Substitutions in a nanobody directed at ribosomal protein bS20

The target was small ribosomal subunit protein bS20 from an Opitutae bacterium.

Target sequence: MANSKSALKNARKTRARTLRNRHVKSRLKTLERQFQTCLEGKDEEAARKASAIFISALDRAAKSSIIHENKAARKKSACAKKLAAGAKTPSKSSQDKAPEETPEVTEES

Starting nanobody, numbered sequentially along the chain: QVQLVETGGGLVQPGGSLRLSCTASGFTFSLYDMTWYRQAPGKQRELVAVISPDGGQANYTDSVRGRFTISRDNTKNMVYLQMNSLKPEDTAVYYCNVLFYDSWGQGTQVTVSS

Predicted complex (target, then binder):
């Protein structure tokens, strides 16, 4: 019965966590979409606020073992890269802004 | 320091309705998912409903889905549970809490009986 202990643990974990985990994962998807919408709208302040909320939610989910810390780290890194790319978009800032080379590192997020 | 005060419980007939309220203080309410739990006599406390910080997403345990509605008012630091079509098995002490927090208030008693 080598796997019976693992099967029992998985069944208990699933039952005890179903509502909480479903809610948190769904909320993470929503927060990620809201961040992307702010980026596409080129509202830097809204994107920065949305990313802070999303990153905080990622950290809480990782601390609660709802997502793996590596997944949280990857999503946070992608957030930071997207904010940096958006901040370099030439919109109207011409005064103190000097173009800098953007390292192009990730293809998708 | 975190304070959670539940009100609105009472005795109600099967099929009736109640609205529970929870006043929260001691923390930045609008940053946290809020929950309702319940505990029937001799049973473990169970999560009933959860709502996101902005109020836009809510989830429910299967036994109450369609009958209970969780909501919140971030301007008043309150969370609510509207309970419709109440059944005797809904009889319990109801508690609000912050998601992932493990410190409880007094709760409010809901009794569904003829």
């Amino acid at each position: 019965m080598a796997n019976s202990k693992s099967a029992l643990k998985n069944a208990r974990k699933t039952r005890a966590r179903t509502l909480r985990n479903r809610h948190v994962k769904s909320r993470l998807k929503t927060l990620e979409r809201q961040f992307q919408t702010c980026l596409e709208g080129k509202d830097e302040e809204a994107a920065r606020k949305a990313s802070a909320i999303f990153i905080s939610a990622l950290d809480r989910a990782a601390k609660s073992s709802i997502i793996h810390e590596n997944k949280a780290a990857r999503k946070k890194s992608a957030c930071a890269k997207k904010l940096a790319a958006g901040a370099k978009t030439p919109s109207k800032s011409s005064q103190d802004k000097a173009p800098e080379e953007t390292p192009e590192v990730t293809e998708e997020s | 320091q975190v304070q959670l005060v539940e009100t609105g419980g009472g005795l109600v007939q099967p099929g009736g309705s109640l609205r529970l309220s929870c006043t929260a203080s001691g923390f930045t309410f609008s940053l946290y998912d809020m929950t309702w739990y319940r505990q029937a006599p001799g049973k473990q406390r169970e999560l009933v409903a959860v709502i996101s910080p902005d109020g836009g997403q809510a989830n429910y345990t299967d036994s109450v889905r369609g009958r209970f509605t969780i909501s919140r008012d971030n301007t008043k630091n309150m969370v609510y549970l509207q309970m419709n079509s109440l059944k005797p098995e809904d009889t319990a002490v109801y508690y609000c809490n912050v998601l992932f927090y493990d410190s409880w208030g007094q709760g409010t008693q809901v009794t569904v009986s003829s």

All structures and effects on binding described here were computed, and none was measured.

1. D33Y, in the nanobody's CDR1, was predicted to be severely damaging. Asp33 had formed a hydrogen bond to target His23 and a salt bridge with target Arg27, whereas the variant could not be placed reliably on the target. Losing a compact negative charge beside these residues probably removed an anchor, and the starting design remained the running best.

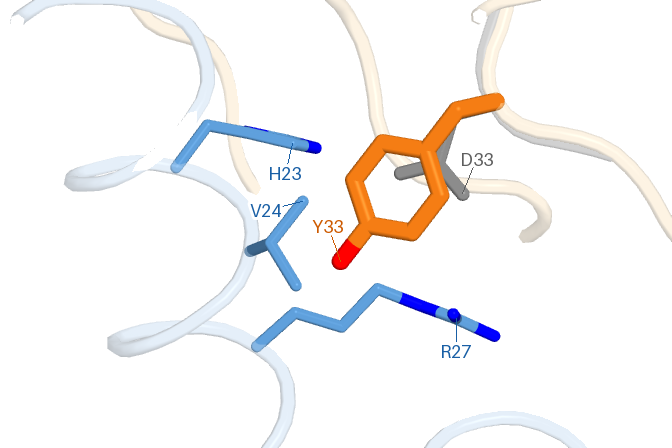
D33Y overlaid on the earlier pose, with the old side chain in gray, the new one in orange and target His23, Val24 and Arg27 in blue. Throughout, dashed lines are the polar contacts of just the one model drawn; some don't hold up in repeat predictions, and the text doesn't count them.

2. With N59L in CDR2, computed binding went down sharply, and the substitution was dropped. Asn59 had rested against target His23 and hydrogen-bonded to it, but no convincing complex emerged with leucine. Leucine is similar in size but has no polar group, which suggested that this site needed one.

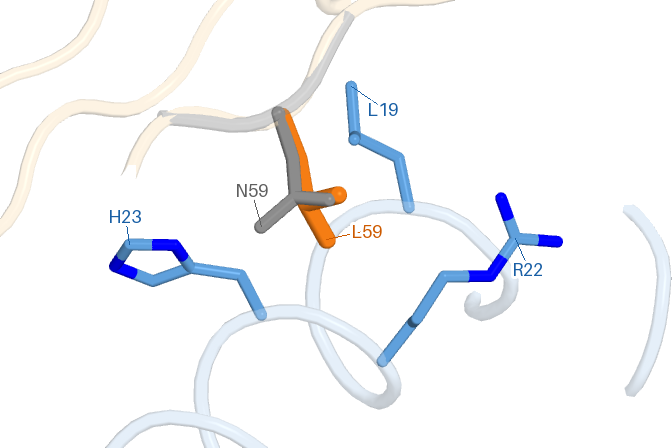
N59L overlaid on the earlier pose, with target Leu19, Arg22 and His23.

3. N59D came out far ahead in the prediction and became the running best. In place of the asparagine's contacts with target His23, Asp59 lay against target Leu19 and formed a salt bridge with target Arg22. Aspartate keeps nearly the same shape while adding a negative charge, so pairing with the arginine was the likely source of the gain.

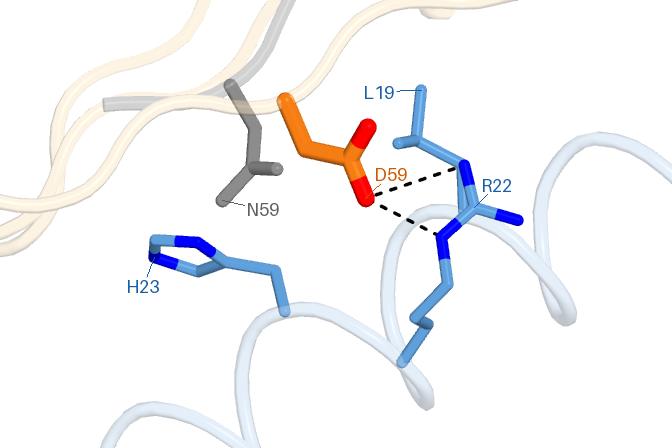
N59D with target Leu19, Arg22 and His23.

4. Predicted affinity increased with L31D in CDR1, which was carried forward. In the running best, Leu31 had only grazed target Arg60, while Asp31 hydrogen-bonded to it through the nanobody's backbone. Nanobody Gln57 also gained contact with target Arg27. An acid may have suited these basic surroundings better than a little-used hydrophobic group, although no new salt bridge appeared.

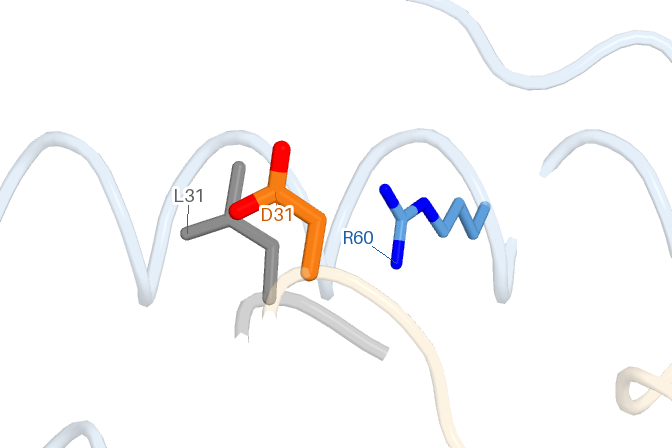
L31D with target Arg60.

5. The F100Y variant, altered in CDR3, was predicted to bind much more weakly and was set aside. Phe100 had nestled against target Arg20, Ser64 and Ile66, but with tyrosine the binding mode was uncertain. In this version of the nanobody, the added hydroxyl may have been hard to accommodate where the plain ring sat.

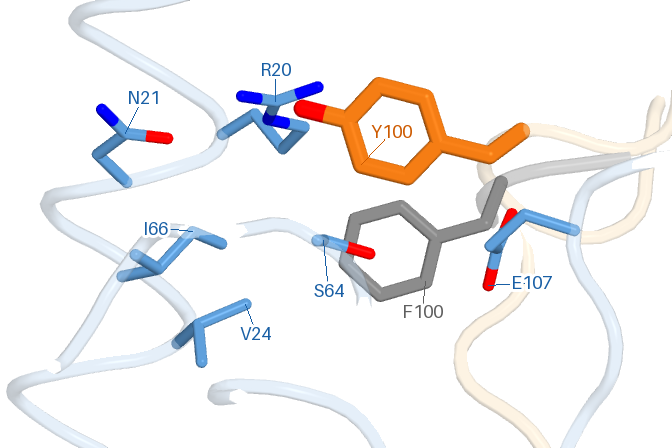
F100Y overlaid on the earlier pose, with target residues including Arg20, Ser64 and Ile66.

6. F100W fell far behind the running best in the prediction, so Phe100 stayed. Tryptophan leaned on target Arg60 instead of Arg20, Ser64 and Ile66, and nanobody Leu47 lost its contact with target Arg20. The larger ring apparently did not fit the space that phenylalanine had occupied.

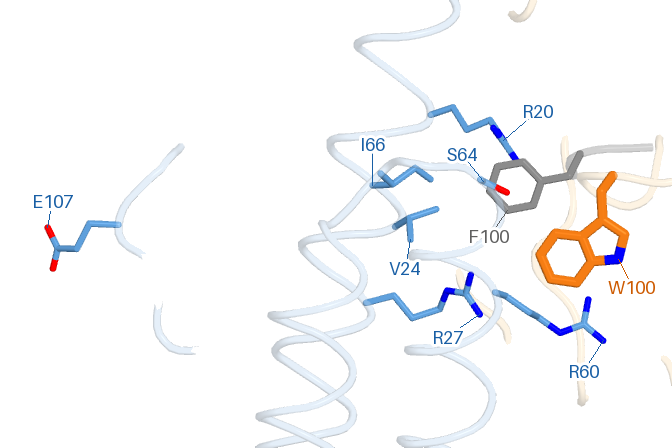
F100W with target residues including Arg20, Arg60, Ser64 and Ile66.

7. Computed binding went down with Y32L in CDR1, and it was not kept. Tyr32 had lain against target Arg60, which leucine scarcely reached. An aromatic ring offers arginine a broad, flat face, and the shorter, branched side chain probably could not replace it.

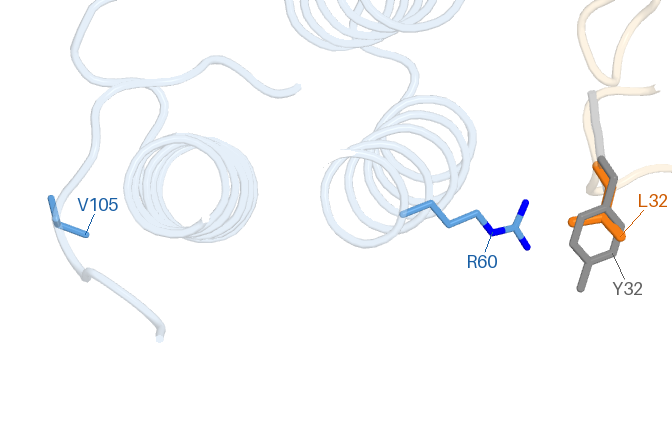
Y32L with target Arg60 and Val105.

8. Y32M+S52F+F100D was predicted to be strongly damaging and was discarded. Tyr32 had contacted target Arg60, Ser52 in CDR2 had brushed target His23 and Arg27, and Phe100 had met target Arg20, Ser64 and Ile66. The variant yielded no dependable complex. Removing two aromatic contacts and adding bulk at position 52 were plausible causes, but their effects could not be separated.

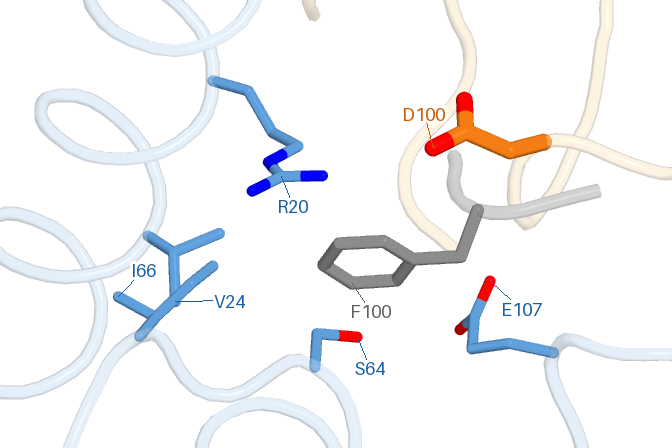
F100D overlaid on the earlier pose, with target residues including Arg20, Ser64 and Ile66.

9. P53V in CDR2 greatly decreased predicted affinity, leaving the running best unchanged. Pro53 had sat against target Arg27, whereas valine found no lasting partner. Nanobody Asp31 and Tyr32 also lost their contacts with target Arg60, and nanobody Lys43 was no longer near the like-charged target Arg12. These distant changes suggested that proline's rigid ring helped to set the orientation of the whole nanobody.

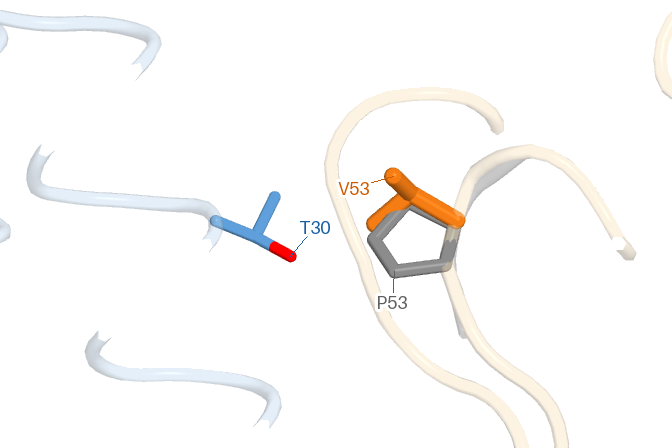
P53V with target Thr30, the earlier nanobody overlaid on the new pose.

10. Y32E+Q57L+F100Y was predicted to be advantageous, and all three substitutions entered the running best. Glu32 formed a salt bridge with target Arg60, replacing the tyrosine's packing, while the backbone hydrogen bond from nanobody Asp31 to that arginine disappeared. In CDR2, Gln57 had hydrogen-bonded to target Ser26 and Thr30 and touched Arg27 and Thr30; Leu57 instead lay along target His23, Ser26 and Arg27. Tyr100 kept the contact with target Ser64 but exchanged target Arg20 and Ile66 for Arg60. Since F100Y alone had fared badly in round 5, its companions either outweighed its cost or changed its surroundings. The new charge pair and the leucine's packing might both have helped, but neither was tested alone.

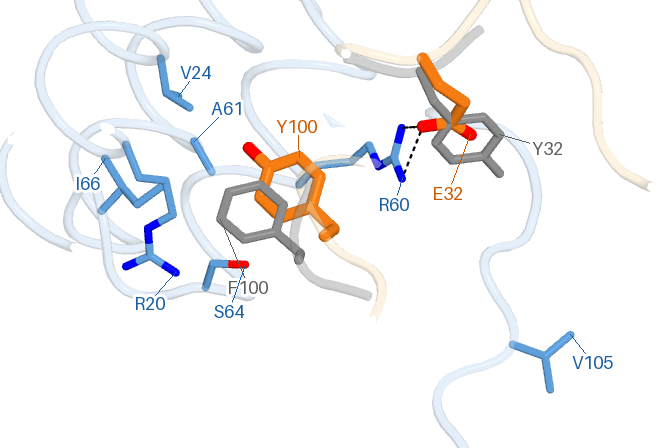
F100Y and Y32E with target residues including Arg20, Arg60, Ser64 and Ile66.

11. D33E sent computed binding steeply down and was rejected. The aspartate's bonds to target His23 and Arg27 gave way to a complex too uncertain to interpret. Glutamate retains the charge but is one methylene longer, so this result, together with round 1, implied that precise placement of the carboxylate mattered.

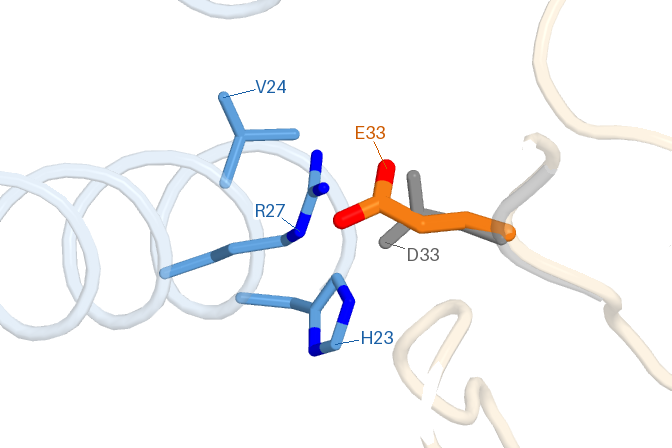
D33E overlaid on the earlier pose, with target His23, Val24 and Arg27.

12. V50W+D59Y+Y100I came out far behind in the prediction and was not adopted. The nanobody sat differently on the target. Val50 in CDR2 had touched target Leu19 and His23, whereas Trp50 met target His23, Arg27 and Thr30 and hydrogen-bonded to Ser26. Tyr59 rested on target Ser26, giving up the aspartate's contact with Leu19 and salt bridge with Arg22. Ile100 held no consistent contact where tyrosine had met target Arg60 and Ser64. The new contacts seemingly failed to offset those lost, though no single substitution could be blamed.

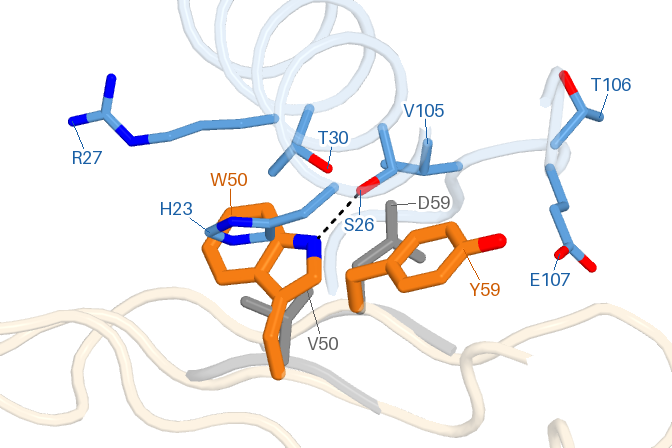
V50W and D59Y with target residues including His23, Ser26, Arg27 and Thr30, the earlier nanobody overlaid on the new pose.

13. With L99N in CDR3, the nanobody was predicted to bind far more weakly, so leucine was retained. Leu99 had pressed against target Arg20, and the variant had no well-defined placement. Arginine has a hydrocarbon stem as well as a charged tip, and leucine probably covered that stem better than a polar amide could.

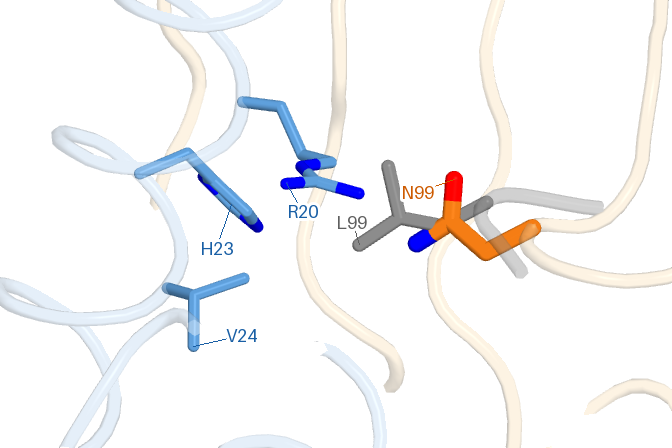
L99N overlaid on the earlier pose, with target Arg20, His23 and Val24.

14. Predicted affinity decreased with P53A, and proline stayed. Alanine made only glancing contact with target Arg27, against which proline had packed. The penalty was milder than for valine, perhaps because a small side chain was easier to accommodate than a branched one, but neither reproduced proline's shape or backbone constraint.

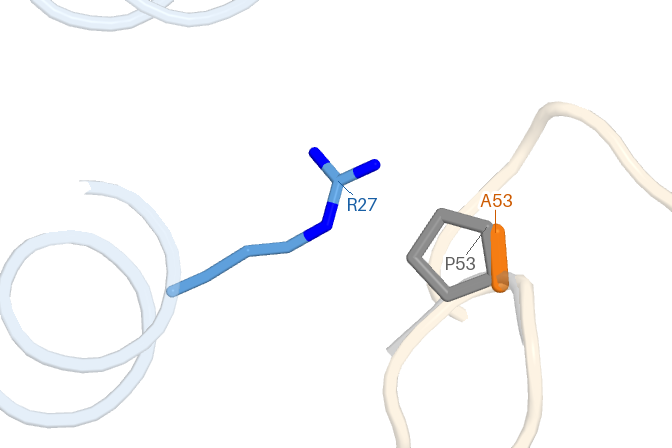
P53A with target Arg27.

15. L57R was predicted to be highly damaging and was not carried forward. Arg57 kept leucine's contacts with target His23 and Ser26 and added hydrogen bonds to Ser26 and Thr30, but no longer lay against target Arg27. In the nanobody framework, Gln44 lost contact with target Lys9, and Leu47 with target Ala16. A positive charge beside target Arg27 may have cost more than the hydrogen bonds returned.

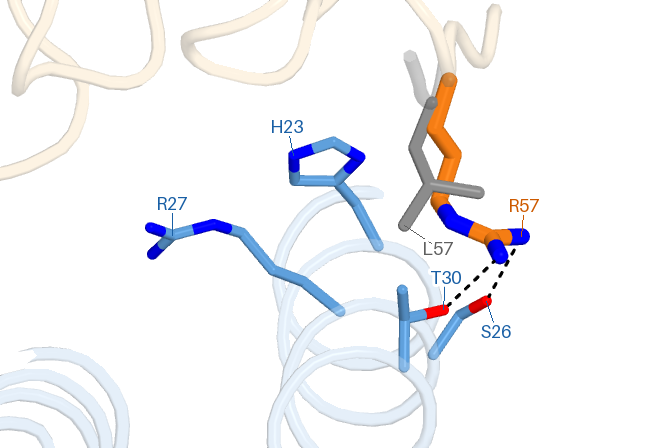
L57R with target His23, Ser26, Arg27 and Thr30.

16. Computed binding went down greatly with L57D, and the running best stood. Where leucine had covered target His23, Ser26 and Arg27, aspartate only skimmed His23, Ser26 and Thr30. With both charges disfavored, the position appeared to need a neutral side chain able to pack against target Arg27, as glutamine and leucine had.

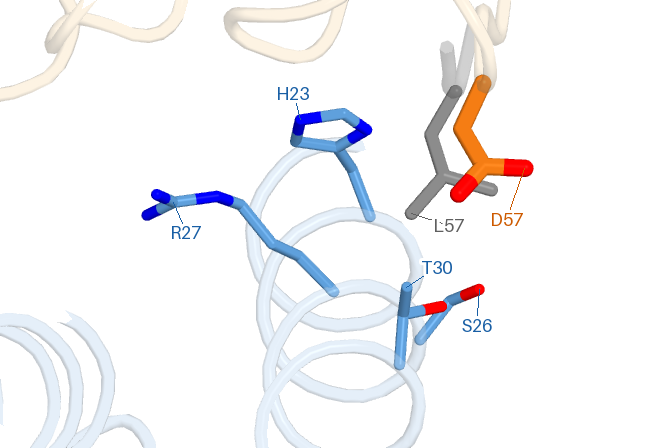
L57D with target His23, Ser26, Arg27 and Thr30.

The best design overall came from round 10. It carried L31D+Y32E+Q57L+N59D+F100Y, had a confidently modelled interface and was predicted to bind far more tightly than the starting nanobody.

Final sequence: QVQLVETGGGLVQPGGSLRLSCTASGFTFSDEDMTWYRQAPGKQRELVAVISPDGGLADYTDSVRGRFTISRDNTKNMVYLQMNSLKPEDTAVYYCNVLYYDSWGQGTQVTVSS

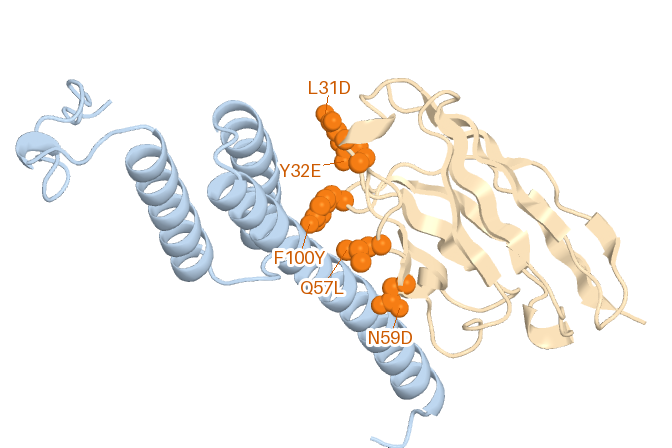
The final complex, with the target in pale blue, the nanobody in pale orange and the side chains that differ from the start as orange spheres.

Against this basic, largely helical surface, the predictions favored acidic side chains matched to particular arginines: nanobody Asp33 with target Arg27 and the neighboring His23, Asp59 with target Arg22, and Glu32, tested only in combination, with target Arg60. Asp31 also helped when introduced, although its hydrogen bond did not persist.

Around those charge pairs, the predictions favored neutral, close-fitting side chains: Leu99 on target Arg20, Pro53 on target Arg27, and Leu57 along target His23, Ser26 and Arg27. Nanobody Leu47 and Val50 added packing around target Leu19 but were never varied alone. Position 100 did best with a single aromatic ring, and tyrosine was accepted only alongside Y32E+Q57L.

The predictions disfavored enlarging Asp33, placing leucine at 32 or 59, replacing Pro53, making Leu99 polar, putting tryptophan at 100 and introducing either charge at 57. Even on this arginine-rich target, negative charge was favored only at suitable positions and with suitable reach.